# Side-chain changes in a nanobody against a MIP18 family-like protein

The target was a MIP18 family-like domain-containing protein from Pseudomonadota.

Target sequence: MSLPSEDALRGALRTVIDPEVGLNIVDLGLVYGIDLHDGGVTVRLTMTSPACPMGDLVMDEARAALEPLVPDPYDLELQLVWEPPWSPALMTPGAKATLGWDE

Starting nanobody, numbered sequentially rather than by an antibody scheme: EVQLLESGGGEVQPGGSLRLSCAASGFEDRKYLSSWYRQAPGKQREWVSTIQLNGTTNYAESVKGRFTISRDNAKNTLYLQMSSLRAEDTAVYYCATLVFERIGGLDLMEYYWGQGTLVTVKP

Backbone model:
Amino acid sequence: MSLPSEDALRGALRTVIDPEVGLNIVDLGLVYGIDLHDGGVTVRLTMTSPACPMGDLVMDEARAALEPLVPDPYDLELQLVWEPPWSPALMTPGAKATLGWDE
Amino acid sequence: EVQLLESGGGEVQPGGSLRLSCAASGFEDRKYLSSWYRQAPGKQREWVSTIQLNGTTNYAESVKGRFTISRDNAKNTLYLQMSSLRAEDTAVYYCATLVFERIGGLDLMEYYWGQGTLVTVKP
């Protein structure tokens, strides 16, 4: 079995909702990177603030969404990262419009 | 300066209702979202509900259908209408606001918290 594409992994991540904001984590700009490598997949995620109490929940849901797409013997690693700090500028134009945060 | 002050907590029988208020000031037309969180003794702080600047609301599954979040922009006050209260709803309830900040040319989101108001649902 081969690893899925980055697009397929990103598509699965679109099912993961930040419950406080109510939008998926891809459109919010919370997915900093998806690395496909010989050992599997590494996904770098952030949150809207380091003080956000929802981090563990979002990470658990992201793992649940991605795990079915990453077959043995490959590993799935999720990293919660804080550099660079998230800002509203990282949201898609559609997400900004939905929240009323247009520039 | 952002200031948040909760009120409206108290003791109530199971099945009862309470309305919590959070008086807010200091946003100065910044973008934000407002939430209620709660913390029972010995437990981690738990998200309850959020209302966004555009009025969109979200609820934790445990309170959906029983709690309603709202905001009165003229009074700058956030509300949580709680009904069908249960013993597990006993907690200190916190008003929280995640505010867009521009500090030294950096765009950041910052949490501001009130001091909490206690809700006790008697067994």

All structures and effects on binding described here were predicted by computation, and none was measured.

## The CDR2 and CDR3 contacts

The first variant combined N54Y, D107F and L108M, and the modelled interface weakened. In the parent sequence, binder Asn54 hydrogen-bonded to the backbone of target Thr98 and rested against Leu99, while binder Asp107 and Leu108 made little contact. The variant could not be placed reliably on the target. Losing the asparagine's hydrogen bond was a plausible cause, but the changes were not separated.

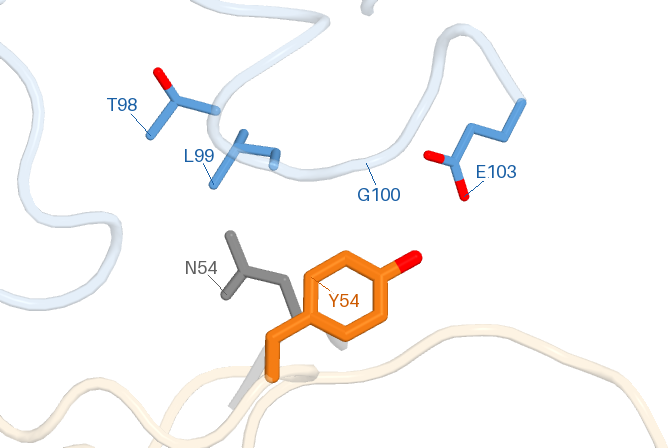
N54Y, with the old side chain in gray, the new one in orange, and target Thr98, Leu99, Gly100 and Glu103 in blue. Dashes in these pictures mark polar contacts in a single prediction; only those that persist from model to model count as bonds in the text.

The changes Q52R, M109L and E110V made the predicted hold neither tighter nor looser, and were not kept. Binder Arg52 reproduced the glutamine's contacts with the target's Val21 backbone and Leu99. Binder Leu109 stayed against target Trp86 and Trp101 while exchanging Pro88 for Thr48 and a backbone bond to Ser49. Binder position 110 had no stable partner before or after.

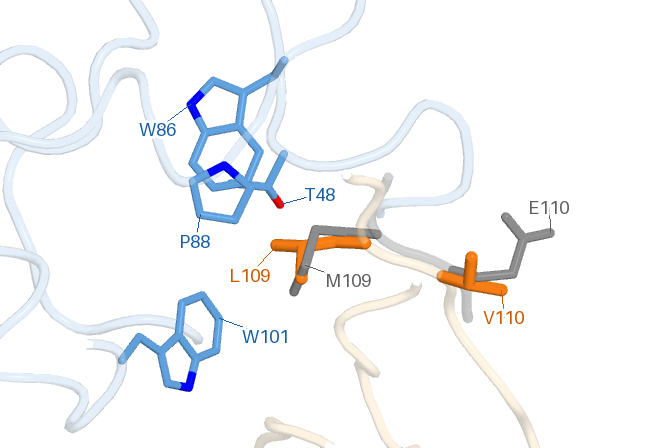
M109L and E110V, shown with target Thr48, Trp86, Pro88 and Trp101.

With L98Q, the binder was expected to bind just as tightly. Binder Leu98 had only grazed target Thr48 and Ser49, whereas the glutamine hydrogen-bonded to target Glu20. The new bond may only have repaid the cost of removing an amide from water, and the leucine stayed.

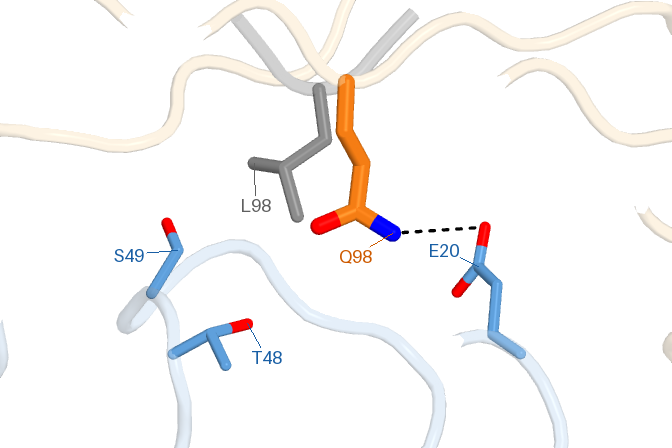
L98Q, shown with target Glu20, Thr48 and Ser49.

In the L108P variant, the predicted hold on the target was weaker. Binder Leu108 had made no lasting contact, and the variant's binding position was uncertain, so contacts did not explain the loss. Proline restricts the backbone and may have disturbed CDR3 beside binder Met109.

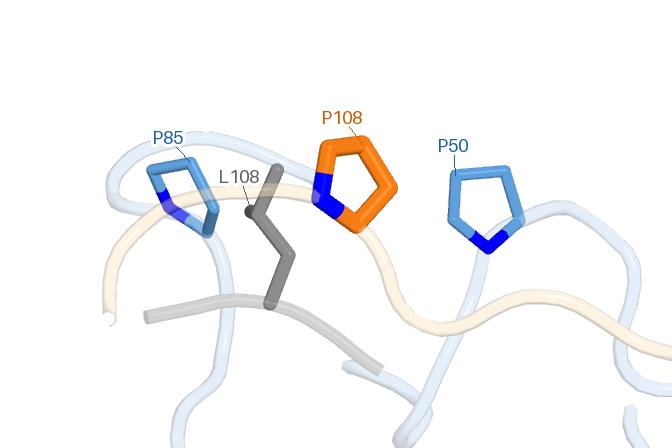
L108P, shown with target Pro50 and Pro85.

With Y111T, the computed affinity fell sharply. Binder Tyr111 had hydrogen-bonded to target Glu20 and lain against the target loop bearing Ser49, Ala51, Cys52 and Pro53. No dependable complex emerged for the variant. Threonine retains a hydroxyl, but probably lacked both the reach to the carboxylate and the surface to cover the loop.

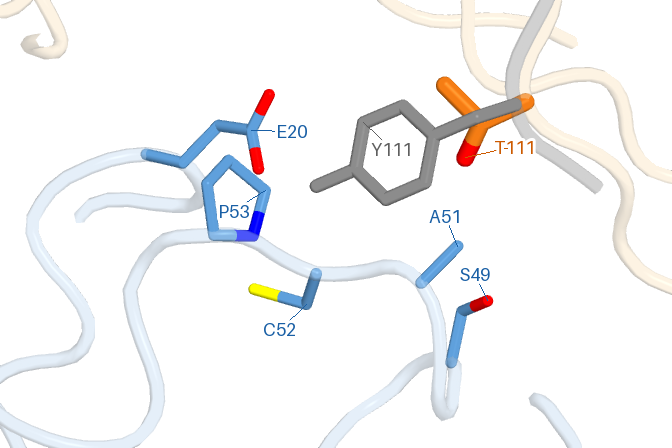
Y111T laid onto the parent's pose, with target Glu20, Ser49, Ala51, Cys52 and Pro53.

Modelling indicated that Q52F weakened the interface. Binder Gln52 had hydrogen-bonded to the backbone of target Val21 and touched Leu99, while the variant's contacts remained uncertain. Since the flexible arginine had been accommodated, the rigid, broad ring may have fitted poorly against the target backbone.

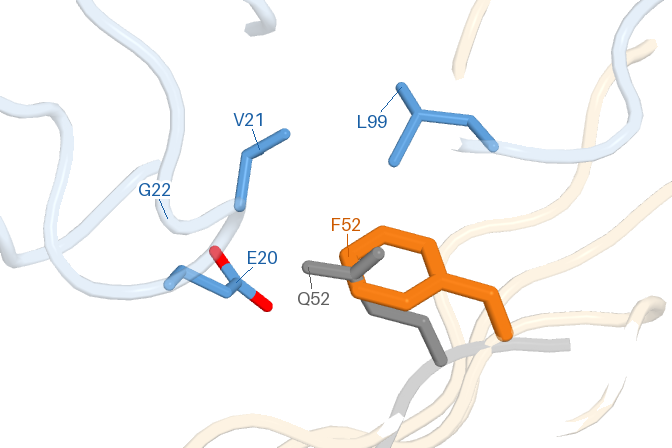
Q52F, shown with target Glu20, Val21, Gly22 and Leu99.

## The surfaces facing target Trp101 and Glu20

The change F100I tightened the predicted hold and entered the parent sequence. Binder Phe100 had contacted target Pro88, whereas isoleucine met both Pro88 and Trp101. Binder Leu33 also traded target Glu20 for Trp101, and the backbone of binder Asp107 gained a hydrogen bond to target Ser87. The smaller, branched side chain seemed to let the binder close around the target's indole ring.

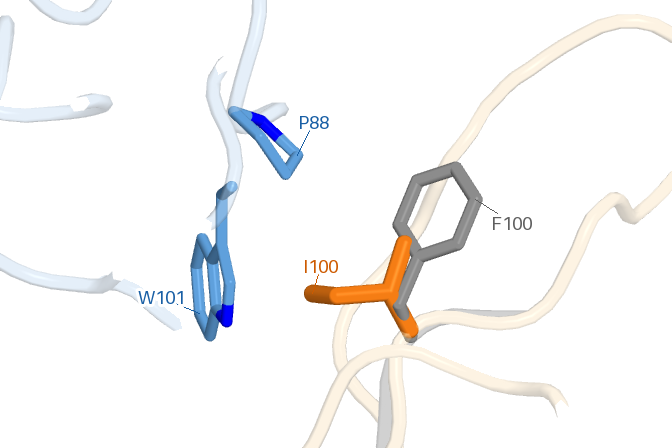
F100I, shown with target Pro88 and Trp101.

With L33V, I100Y and Y111Q, the binder was expected to bind far less tightly. Binder Leu33 and Ile100 had both touched target Trp101, and binder Tyr111 had linked target Glu20 with the Ser49–Pro53 loop. The variant had no well-defined placement. Both patches were probably disturbed, although the loss of tyrosine alone might have sufficed, judging from Y111T.

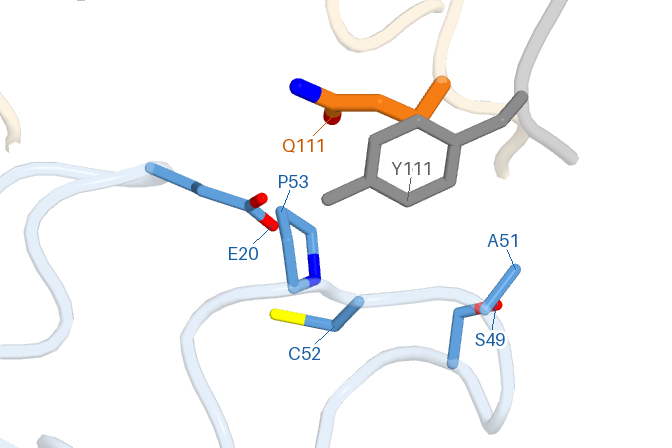
Y111Q, shown with target Glu20, Ser49, Ala51, Cys52 and Pro53.

In the variant carrying T50N, L98H and M109L, the predicted hold was much weaker. Binder Asn50 kept the threonine's bond to the backbone of target Glu20 but lost its packing there. Binder His98 only brushed the glutamate that Leu98 had leaned on, Ser35 lost its hydrogen bond to it, and Leu109 lacked the methionine's contact with target Thr48. A looser enclosure of Glu20 was the likeliest explanation.

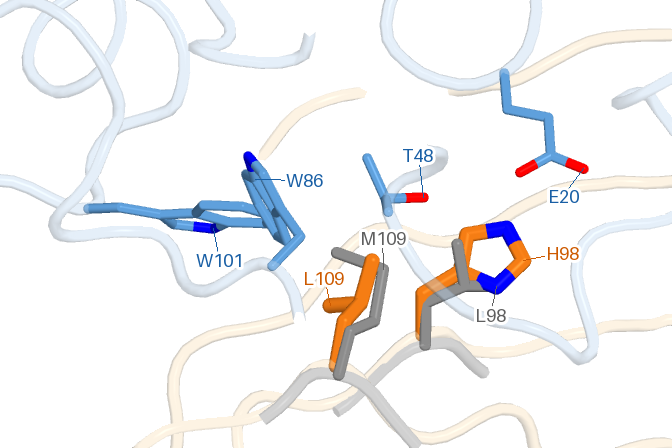
M109L and L98H, shown with target Glu20, Thr48, Trp86 and Trp101.

With L33F, the computed affinity stayed about where it was, as did the parent sequence. The ring reached target Val21 and Leu99 in addition to Trp101. However, binder Thr50 lost its bond to the target Glu20 backbone, and binder Gln52 and Met109 drew away from target Leu99 and Trp101, respectively. Gains and losses apparently cancelled.

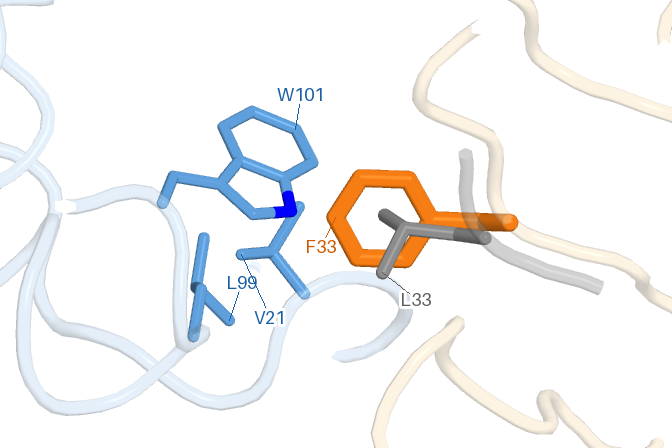
L33F, shown with target Val21, Leu99 and Trp101.

For N58F, predicted affinity was diminished relative to the parent sequence. Binder Asn58 had skimmed the target loop from Pro19 to Gly22, and phenylalanine settled against Gly22. Binder Ser35 and Trp47 lost contacts with target Glu20, and binder Asp107 lost its bond to target Ser87, suggesting that the ring was accommodated at the expense of more useful interactions.

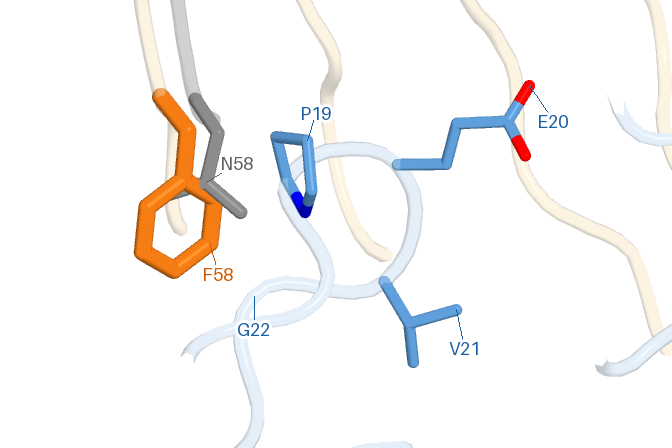
N58F, shown with target Pro19, Glu20, Val21 and Gly22.

Together, L33S, N54L and L108I greatly weakened the modelled interface. Binder Ser33 lost the leucine's contact with target Trp101, and binder Leu54 touched target Thr98 without the former hydrogen bond. Binder Ile108 gave up target Pro85 for a faint contact with Pro88. The whole binder shifted, with its Tyr37 and Trp47 no longer nestled against target Glu20, so the loss could not be assigned to one change.

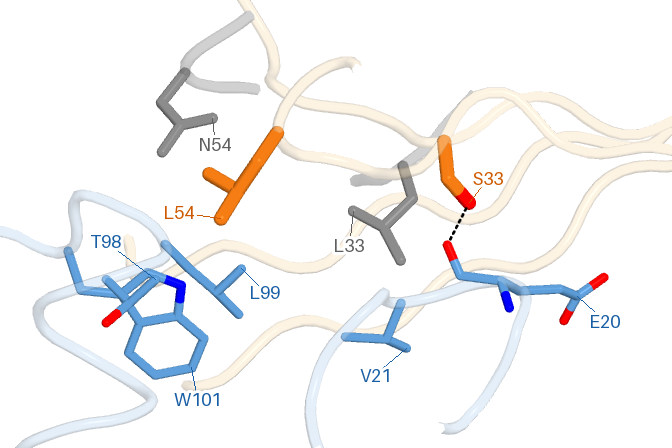
L33S and N54L, shown with target Glu20, Val21, Thr98, Leu99 and Trp101.

The changes L98N, I100L and Y111A left the predicted hold far looser. Binder Leu98 and Tyr111 had both lain against target Glu20, and binder Ile100 against target Pro88 and Trp101. The new contacts could not be established. Alanine removed both ring and hydroxyl, making the result consistent with Y111T, though the other changes may have contributed.

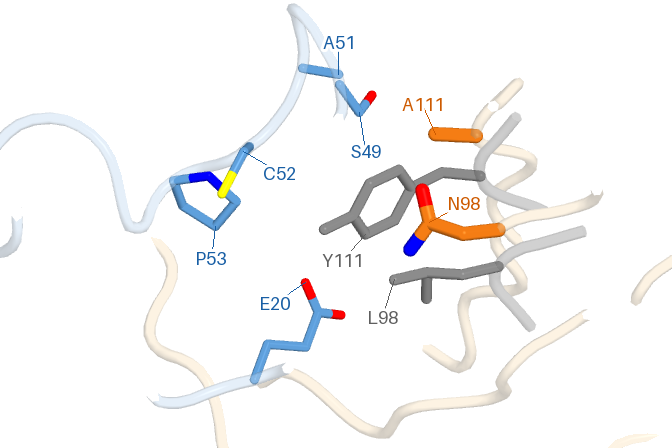
Y111A and L98N, shown with target Glu20, Ser49, Ala51, Cys52 and Pro53.

## CDR1 and the neighbouring loops

With L33F, Q52L and L53K, the binder was expected to bind more tightly, and this variant became the parent sequence. Binder Phe33 extended from target Trp101 to Glu20 and Val21, and binder Leu52 replaced a hydrogen bond to Val21 with nonpolar contact while retaining target Leu99. Binder Lys53 remained peripheral. New hydrogen bonds joined the binder's Tyr32 backbone to target Trp101 and its Asn58 to the target's Glu20 backbone. Because L33F alone had been neutral, the ring and the leucine may have cooperated around Val21, although no variant isolated that pair.

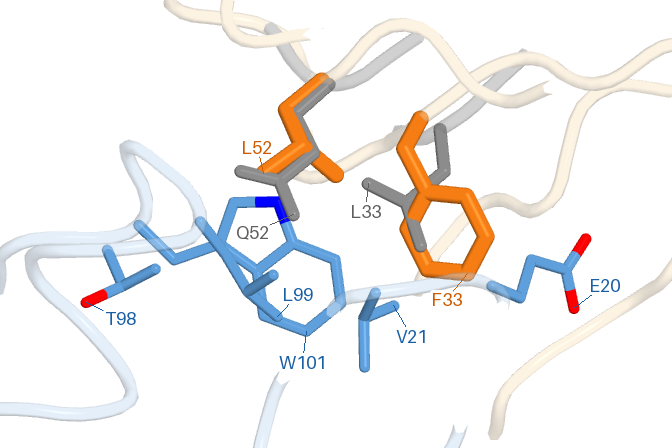
Q52L and L33F, shown with target Glu20, Val21, Thr98, Leu99 and Trp101.

In the K31G, Y32R and Y111W variant, the predicted hold was much weaker. Binder Lys31 had rested on target Trp101 and formed a salt bridge with Glu103, the binder's Tyr32 backbone had bonded to Trp101, and its Tyr111 had covered the target's Ser49–Pro53 loop. The variant's arrangement was unresolved. Glycine could not supply the salt bridge and tryptophan may have crowded the loop, but their shares were unknown.

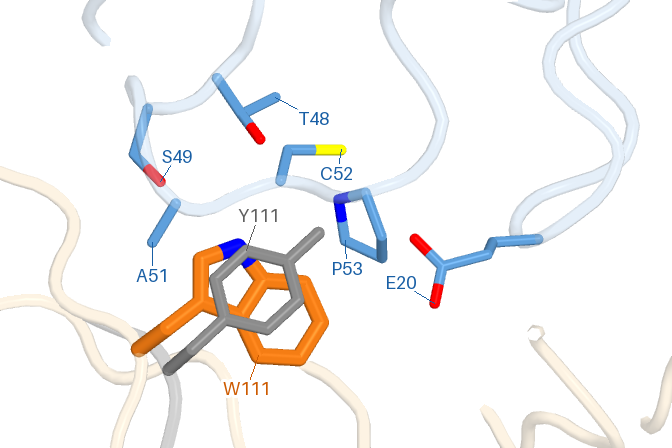
Y111W, shown with target Glu20, Thr48, Ser49, Ala51, Cys52 and Pro53.

With T56N, the computed affinity held roughly steady, and the change was not adopted. Binder Thr56 had no persistent partner, and asparagine just reached target Thr98, as suited a position at the rim. Binder Asn58 gained a bond to the target Val21 backbone, while binder Tyr111 lost contact with target Ser49.

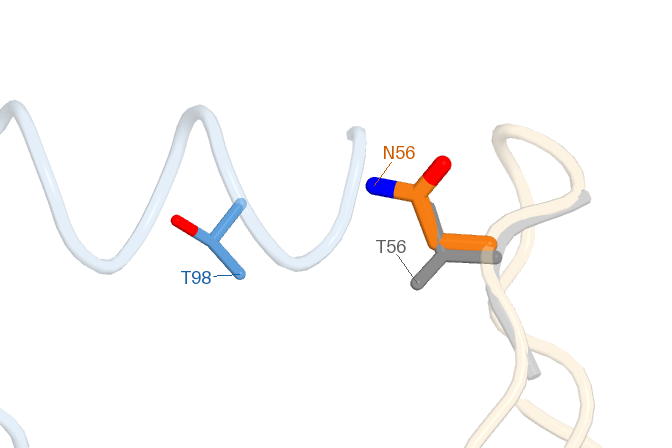
T56N, shown with target Thr98.

For F33Y, L98T and L108H, predicted affinity was retained, and the parent sequence stood. Binder Tyr33 kept the ring contacts and added a hydrogen bond to target Glu20, which binder Thr98, like the leucine, scarcely reached. Packing was lost between binder position 108 and target Pro85, and between binder Tyr37 and target Glu20. As with L98Q, an extra bond to the glutamate came without a net gain.

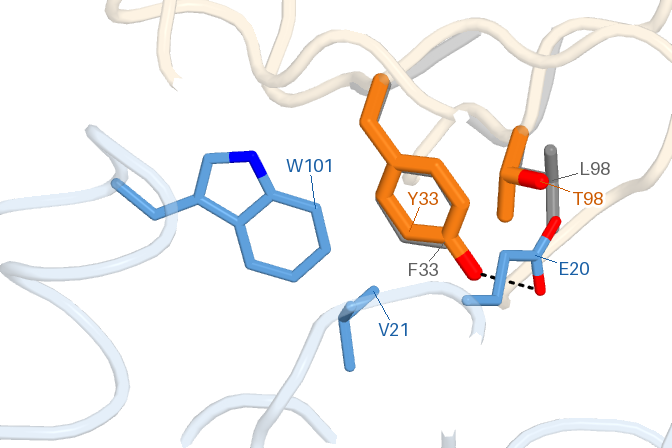
F33Y and L98T, shown with target Glu20, Val21 and Trp101.

Modelling indicated that T56N, L98V and E110V strengthened the interface, and all were kept. Neither valine held a stable contact, and binder Asn56 only grazed target Thr98, so direct contacts did not explain the gain. Elsewhere, binder Asn54 and Asn58 gained bonds to the backbones of target Ala97 and Val21, respectively. Since T56N alone had been neutral, the valines, which favor extended backbones, may have helped by steadying the base of CDR3.

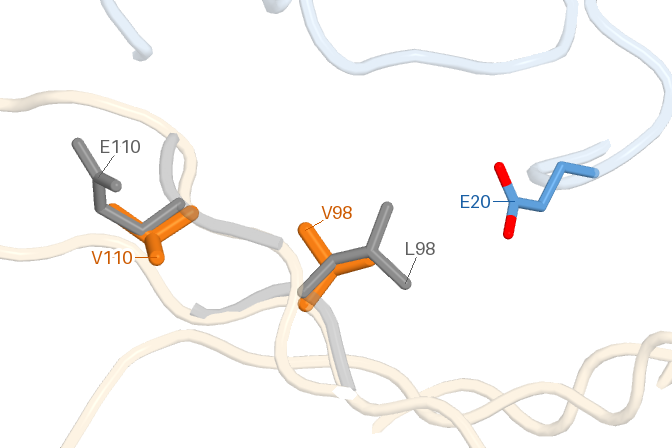
L98V and E110V, shown with target Glu20.

## The interface as a whole

This last variant was the best overall, with a confidently modelled interface and far better predicted binding than the start. It carried L33F, Q52L, L53K, T56N, L98V, F100I and E110V.

Final sequence: EVQLLESGGGEVQPGGSLRLSCAASGFEDRKYFSSWYRQAPGKQREWVSTILKNGNTNYAESVKGRFTISRDNAKNTLYLQMSSLRAEDTAVYYCATVVIERIGGLDLMVYYWGQGTLVTVKP

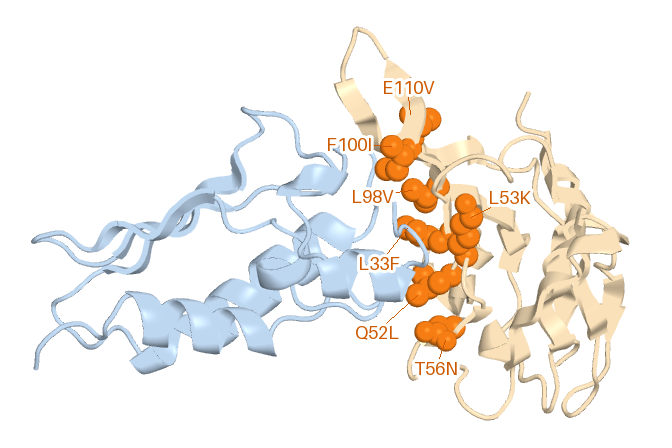
The final complex, with the target in pale blue, the binder in pale orange, and side chains that differ from the start as orange spheres.

The predictions favored a binder that enclosed target Glu20, with hydroxyls from binder Ser35, Tyr37 and Tyr111 at its side chain, Thr50 and Asn58 at its backbone, and Trp47 alongside. Binder Tyr111 also covered target Ala51 to Pro53, sharing the proline with binder Tyr37 and Trp113. Every variant lacking Tyr111 fared far worse, although only threonine was tested alone.

Around target Trp101, the predictions favored well-fitted nonpolar side chains: a branched isoleucine at binder position 100, methionine or possibly leucine at 109, and phenylalanine at 33, accompanied by leucine at 52 over target Val21 and Leu99. At the edge, the favored design kept binder Lys31 paired with target Glu103, and the small amide of binder Asn54 against the target backbone.

The predictions disfavored phenylalanine at binder positions 52 and 58, proline at 108, and combinations that shrank residue 33 or replaced Thr50 or Asn54. Additional hydrogen-bond donors for target Glu20 brought no predicted advantage, so preserving its existing partners appeared more useful than adding new ones.